User: What surface does this minibinder cover on its target, a response regulatory domain-containing protein from rosids?

Target: MDATSAASSSSSAKGVMENEEQPHVLAVDDSLIDRKLIEKLLKNSSCKVTTAENGPRALEFLGLGDGQHSNLESRISKVNLIITDYCMPGMTGYELLKKVKESSIMKEVPVVIVSSENVPTRINKCLEEGAQMFMLKPLKQSDVKKLRCQLMS

Starting binder: MPPRSERERRLARLIDRARRVGARRGRLSPDEADRFLDELLEVADDPGDVIRRYGLDRYFPRR

Backbone model:
């Protein structure tokens, strides 16, 4: 019954928007080091981060896994950006990207592919399939700023 | 902000520790790797570059 919180909601609507909600990033990488590194870099840039060890686990989190009833059971946390490694056993980042872009709900979420290899044909295929960006590992602080710009566009 | 020379000394100690573990056991445990990354972020602006430049990735899982 207290209306004091209403002013906070109003103020977030009035343009102090950067404090209303942390952007939520799903980071997918089968490497413990790389997964922890991007998680720590993003959290230092005020992002909420969820990690997944592989493509199938990422799809389950997004409500896109096999046998998922995304409309009935899923109250999936909103994801504002997906960043995924390219070379992962079983399901590559390219295959994950395709699955995301096939979804009418998730296709609007930007997907960034990262790789330790600069392979132009691989880069072009990802961009053609709708990847927002392709970036080389290792990621550094300035790369995180580029990722955050994608969230604010 | 610690002076640059202090950060460099801390970095050198971190690298040496990871190399000693690698020489004895081949790789860091998950907890050791997590702590190493936290400490590395305190003293390095580009921690991934440090890991690559000093060959430390061989002591951590890549995939």
């Amino acid at each position: 019954m207290d209306a004091t919180s209403a002013a906070s909601s109003s103020s977030s609507a009035k343009g102090v928007m950067e404090n209303e909600e942390q952007p939520h990033v799903l980071a997918v990488d089968d490497s413990l080091i790389d997964r922890k590194l991007i998680e720590k870099l993003l959290k230092n840039s005020s992002c909420k981060v969820t990690t997944a060890e592989n493509g199938p686990r990422a799809l389950e989190f997004l409500g896109l896994g096999d046998g998922q009833h995304s409309n009935l059971e899923s109250r999936i946390s909103k994801v504002n950006l997906i960043i995924t490694d390219y070379c992962m056993p079983g399901m590559t980042g390219y295959e994950l990207l395709k699955k995301v872009k096939e979804s009418s709900i998730m296709k609007e979420v930007p997907v960034v592919i990262v790789s330790s290899e600069n392979v132009p044909t691989r880069i072009n295929k990802c961009l053609e399939e709708g990847a927002q960006m392709f970036m080389l590992k290792p990621l550094k602080q300035s790369d995180v700023k580029k990722l955050r710009c994608q969230l604010m566009s | 902000m610690p002076p640059r020379s202090e950060r460099e000394r801390r970095l050198a100690r971190l690298i040496d520790r990871a190399r000693r573990v690698g020489a004895r056991r081949g790789r860091l445990s998950p907890d050791e790797a997590d702590r190493f990354l936290d400490e590395l972020l305190e003293v390095a602006d580009d921690p991934g570059d440090v890991i690559r430049r000093y060959g430390l990735d061989r002591y951590f899982p890549r995939r």

Advisor: It covers a helix bearing the target's hydrophobic Ile33 and Leu37 and positively charged Lys36 and Lys40, and reaches a loop around Pro138. Structures and changes in binding here are all computed, not measured.

User: The first step edits the binder with D38E and G48D. Asp38 forms a salt bridge with target Lys40, and Gly48 grazes target Leu37. Does the pair strengthen the binder's hold?

Advisor: No, predicted binding gets far weaker, and no reliable pose emerges. A charged side chain may fit poorly beside the leucine, though either edit could be responsible.

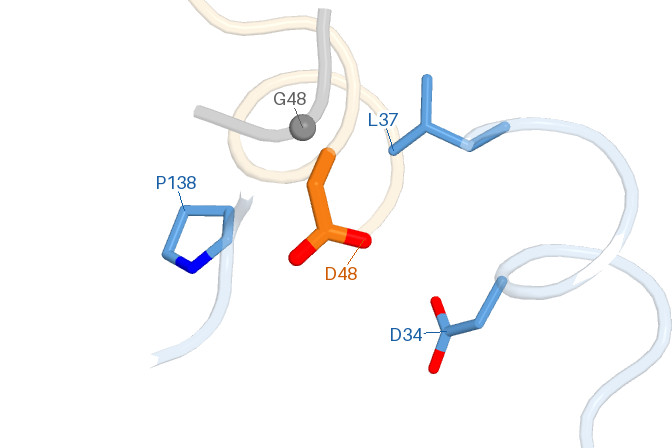
G48D near target Asp34, Leu37 and Pro138, with the old residue gray, the new one orange and the target's residues blue. Each close-up shows one of several predicted models, with close polar atoms joined by dashes; the text goes by what most predictions agree on, which may be fewer bonds.

User: Binder Asp34 pairs with target Lys40, and Phe60 rests on target Ile33. After D34Y and F60Q, does it bind more or less avidly?

Advisor: Far less avidly, the predictions suggest, with no dependable pose. Giving up both a charge pair and a hydrophobic contact is a plausible cause.

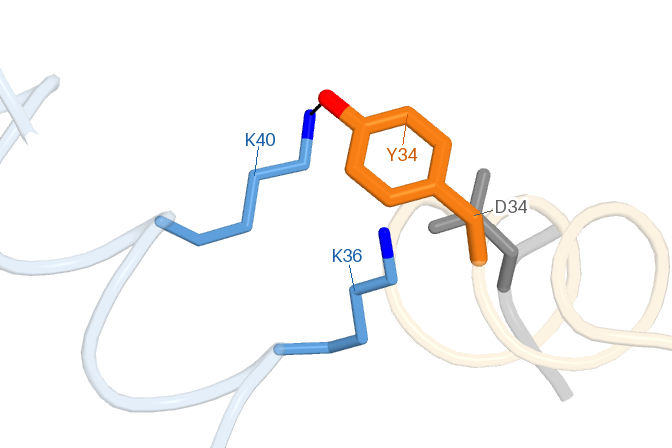
D34Y with target Lys36 and Lys40.

User: Suppose someone swaps in P30S and D57A. Pro30 has no steady target contact, and Asp57 brushes target Ile33. Is that an upgrade?

Advisor: Yes, a predicted upgrade, and both edits carry forward. Ser30 still makes no steady contact and Ala57 only brushes Ile33, so contacts don't explain it. Removing a charge beside a hydrophobic residue may help.

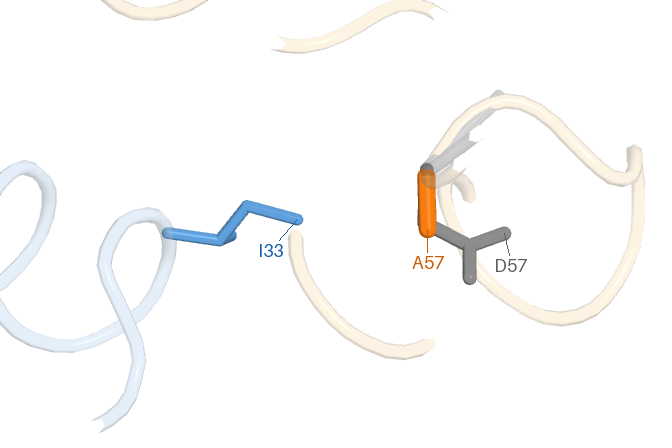
D57A near target Ile33, with the old binder laid onto the new pose.

User: Asp46 lies against target Pro138, and Pro47, in the binder's third helix, against target Leu37. With D46E and P47L, how does it fare against the best design so far?

Advisor: Likely far worse, and no trustworthy pose appears. Proline's rigid ring may shape the start of that helix, but this step cannot separate the edits.

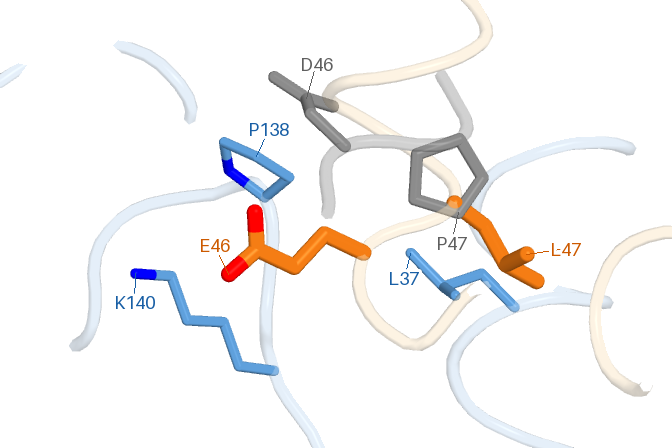
P47L and D46E with target Leu37, Pro138 and Lys140.

User: Asp38 packs and pairs with target Lys40, while Phe60 meets target Ile33. Would a variant with D38S and F60Y outcompete the best design so far?

Advisor: No, it is predicted to lose. The pose shifts: Ser38 hydrogen-bonds to Lys40, Tyr60 touches target Leu32 and Ile33, and binder Asp46 leaves Pro138. Binder Ser30 and Asp34 gain contacts with the target's lysines, but perhaps too little to replace the salt bridge.

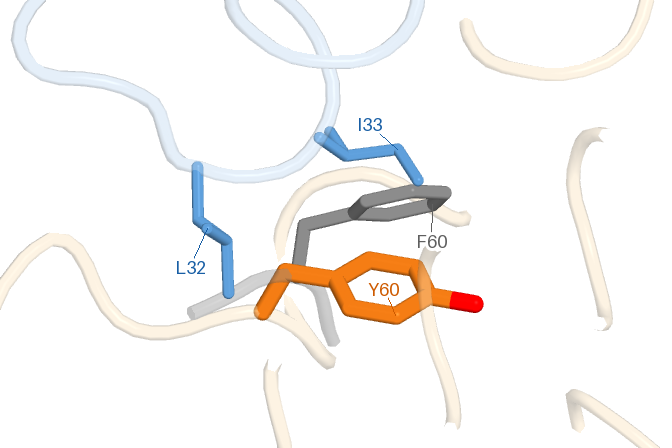
F60Y with target Leu32 and Ile33, with the old binder laid onto the new pose.

User: Neither Phe36 nor Arg52 of the binder touches the target steadily. Do F36W and R52Q strengthen its hold?

Advisor: Yes, modelled binding strengthens, and both are kept. Trp36 makes no steady contact, but Gln52 settles against target Pro138. In a shifted pose, binder Leu37 reaches target Ile33, and the tail's Arg62 and Arg63 make backbone hydrogen bonds to target Leu32 and Arg35. Binder Asp38 and Asp46 lose some packing. Shedding a positive charge near a lysine-rich surface may help, though neither edit is tested alone.

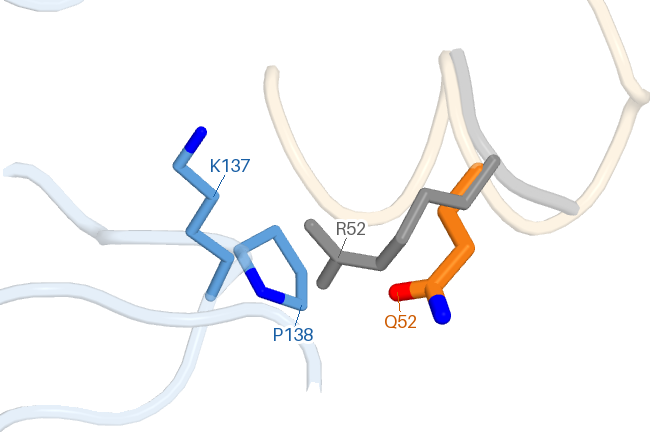
R52Q with target Lys137 and Pro138, with the old binder laid onto the new pose.

User: Binder Asp34 now forms salt bridges with target Lys36 and Lys40. After D34E, is binding more or less avid?

Advisor: Apparently neither; predicted binding looks unchanged, so Asp34 stays. Glu34 pairs only with Lys36. The binder gains contacts at target Pro138 and Gln141 while losing some at Leu32, Ile33 and Leu37, which may even out.

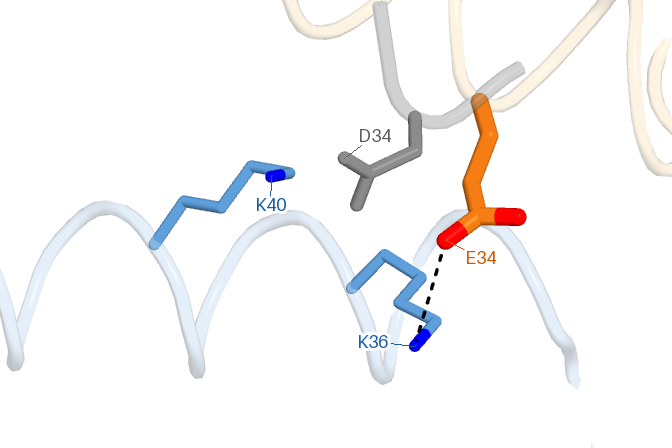
D34E with target Lys36 and Lys40.

User: Suppose D46E and P47I go in, where Asp46 skims target Leu139 and Lys140 and Pro47 rests on target Leu37. Is that an upgrade?

Advisor: No, a large predicted downgrade. Glu46 packs against Lys140 and Ile47 still meets Leu37, but binder Arg63 loses its bond to target Arg35. Contacts explain little here; losing proline may disturb the local backbone.

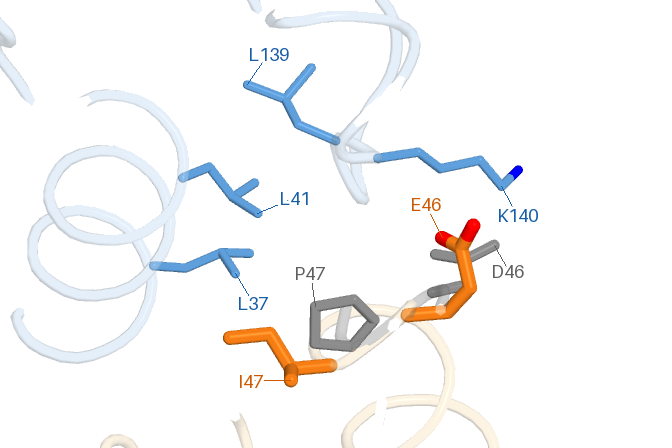
P47I and D46E with target Leu37, Leu41, Leu139 and Lys140.

User: Asp38 pairs with target Lys40, and Gly48 lightly touches target Leu37, Pro138 and Leu139. How would a binder carrying D38Y and G48E fare?

Advisor: Likely far worse than the best design so far, with no convincing pose. As in the first step, position 48 may lack room for an acid, but the simultaneous loss of Asp38 clouds that inference.

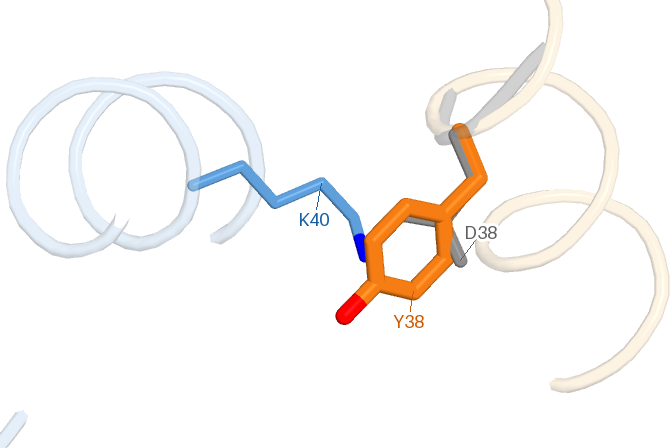
D38Y near target Lys40, with the variant laid onto the earlier design's pose.

User: Binder Leu41 lies along target Lys40. Would the L41K variant outcompete the best design so far?

Advisor: No, it is expected to lose by a wide margin. The new lysine still packs on Lys40, but probably sets like charges together where leucine simply covers the hydrocarbon part of that side chain.

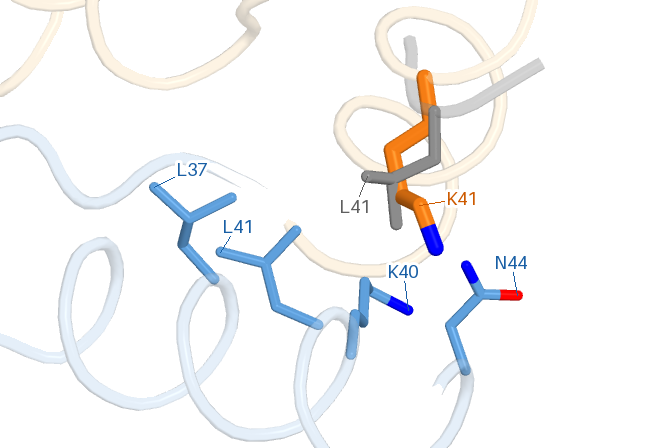
L41K with target Leu37, Lys40, Leu41 and Asn44.

User: Asp46 only skims target Leu139 and Lys140. Does D46E alone strengthen the binder's hold?

Advisor: Yes, predicted binding strengthens greatly, and the edit carries forward. Glu46 packs against target Lys140 and Gln141 and hydrogen-bonds to the Gln141 backbone. Binder Asp45 also bonds to Gln141, and Asp49 pairs with Lys140. The extra methylene seems to supply the needed reach. This implicates the replacement of Pro47 in both earlier losses involving D46E, most directly for P47I.

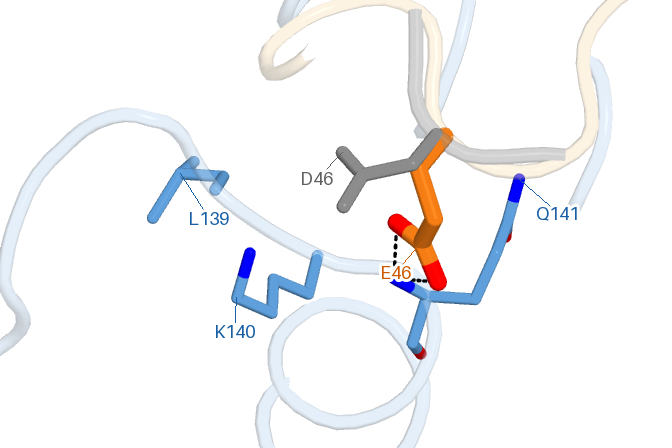
D46E with target Leu139, Lys140 and Gln141.

User: Asp49 pairs with target Lys140, and the Arg63 backbone bonds to target Arg35. After D49E and R63Q, is binding more or less avid?

Advisor: Neither, by the predictions, so the pair is not kept. Glu49 preserves the salt bridge and adds packing, while Gln63 only grazes target Asp30, Leu32 and Arg35. That tail bond may contribute little.

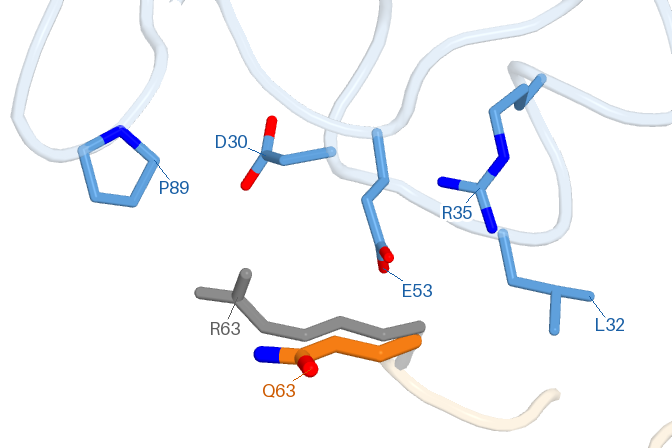
R63Q with target Asp30, Leu32, Arg35, Glu53 and Pro89.

User: Suppose P61E accompanies R63Q. Pro61 rests on target Leu32, and Arg63 bonds to target Arg35. Is that an upgrade?

Advisor: No, more of a wash in the modelling, and neither stays. Glu61 hardly touches Leu32, while Gln63 retains the backbone bond. Binder Ser30 gains a bond to target Lys36, and Ile51 leaves target Ile33. The end of the tail seems tolerant.

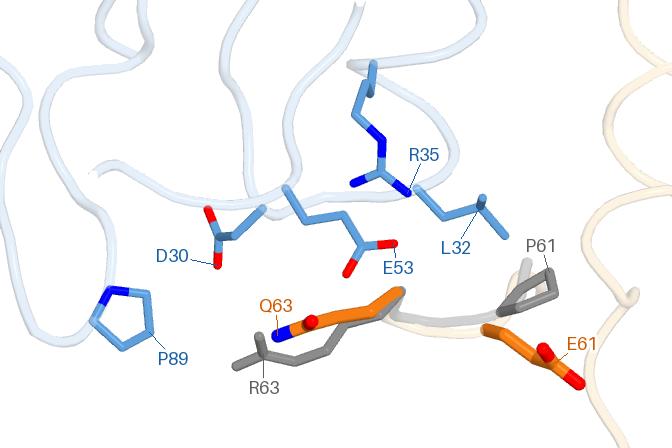
R63Q and P61E with target Asp30, Leu32, Arg35, Glu53 and Pro89.

User: Met1 has no steady target contact, and Asp49 pairs with target Lys140. How would the binder fare with M1P and D49E?

Advisor: Likely on par with the best design so far, which stands. Pro1 makes no steady contact either, and Glu49 merely brushes target Pro138 and Lys140, suggesting that this salt bridge is dispensable.

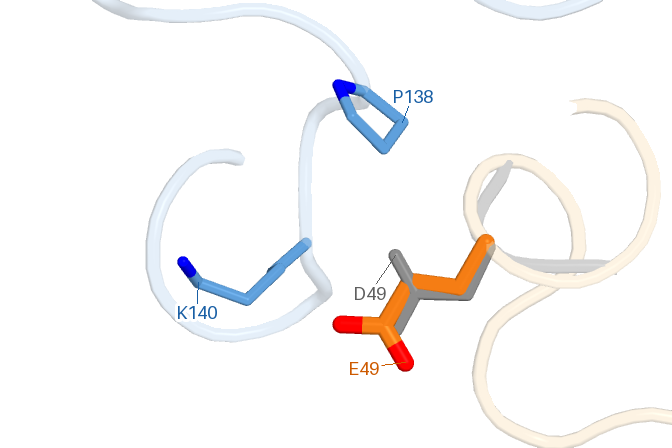
D49E with target Pro138 and Lys140.

User: The Asp45 backbone bonds to target Gln141, and Ala57 grazes target Ile33. Would D45N with A57V outcompete the best design so far?

Advisor: Plausibly not; they are predicted to be evenly matched, so nothing changes. Asn45 keeps the bond, as suits a backbone interaction, and Val57 packs against Ile33 without evident benefit.

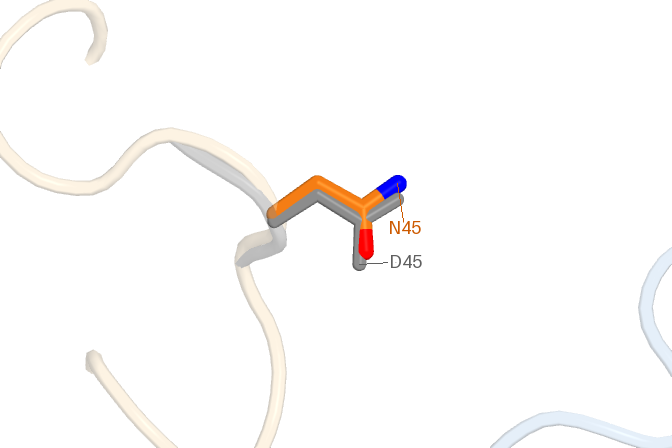
D45N, with the old binder laid onto the new pose and no target residue close enough to draw.

User: Binder Asp34 pairs with target Lys36 and Lys40, and Phe60 sits on target Ile33. Do D34E and F60A strengthen the hold?

Advisor: No, computed binding gets much weaker. Glu34 keeps both salt bridges and Ala60 still touches Ile33, but binder Ile51 loses that residue and the tail loses its bonds to target Leu32 and Arg35. Since D34E alone is neutral in an earlier design, the missing aromatic ring is the likelier cause.

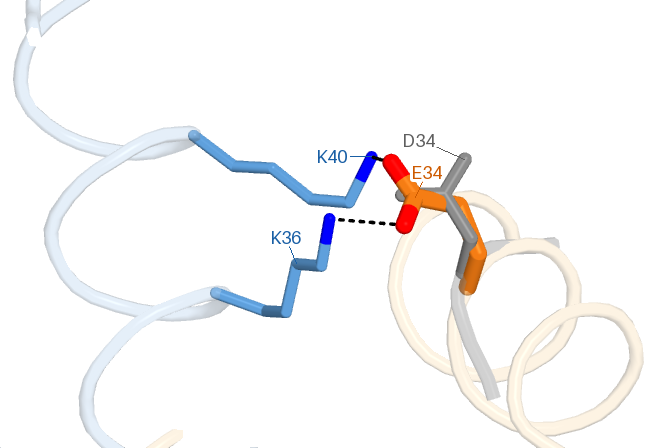
D34E with target Lys36 and Lys40.

User: Ala57 brushes target Ile33, and Pro61 lies on target Leu32. After A57V and P61I, is binding more or less avid?

Advisor: Apparently neither; predicted binding holds level, and the edits are dropped. Val57 packs on Ile33 and Ile61 on Leu32. Binder Ser30 bonds to target Lys36, but Ile51 leaves Ile33, so contacts may simply be traded.

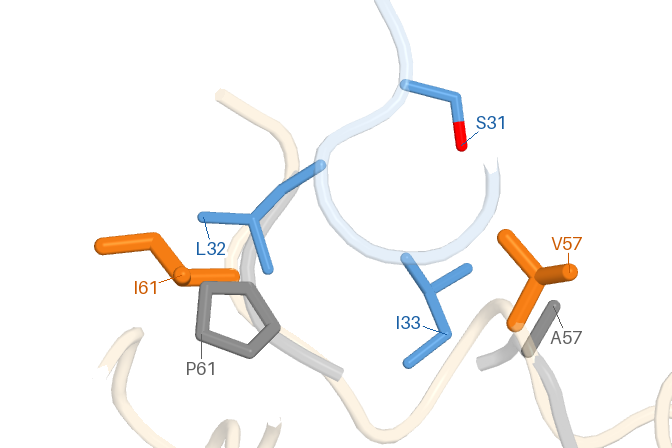
P61I and A57V with target Ser31, Leu32 and Ile33.

User: Which design is best overall?

Advisor: The one carrying P30S, F36W, D46E, R52Q and D57A, which has a confidently modelled interface and is predicted to bind far better than the start.

Final binder: MPPRSERERRLARLIDRARRVGARRGRLSSDEADRWLDELLEVADEPGDVIQRYGLARYFPRR

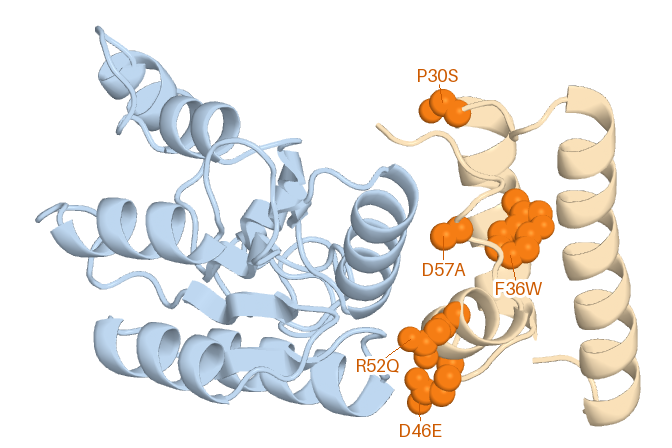
The final complex, with the target pale blue, the binder pale orange and side chains that differ from the start as orange spheres.

User: What does this target want from a binder?

Advisor: The predictions favor acids facing its lysines and hydrophobic side chains over its exposed helix. On the binder, that means an acid at 34 and aspartate at 38 for target Lys36 and Lys40, with leucines at 37 and 41 packing alongside. Pro47 covers target Leu37, and Phe60 joins Ile51 over target Ile33. Glutamate at 46, reaching target Lys140 and Gln141, gives the clearest single gain. Neutral residues at 52 and 57 also look favorable, though each arrives with another edit, while binder positions 45, 49, 61 and 63 tolerate the changes tried.

The predictions argue against a positive charge at binder position 41 and against replacing Pro47. Less certainly, because those edits come in pairs, they also disfavor an acid in place of Gly48, giving up Asp38 and losing the aromatic ring at 60.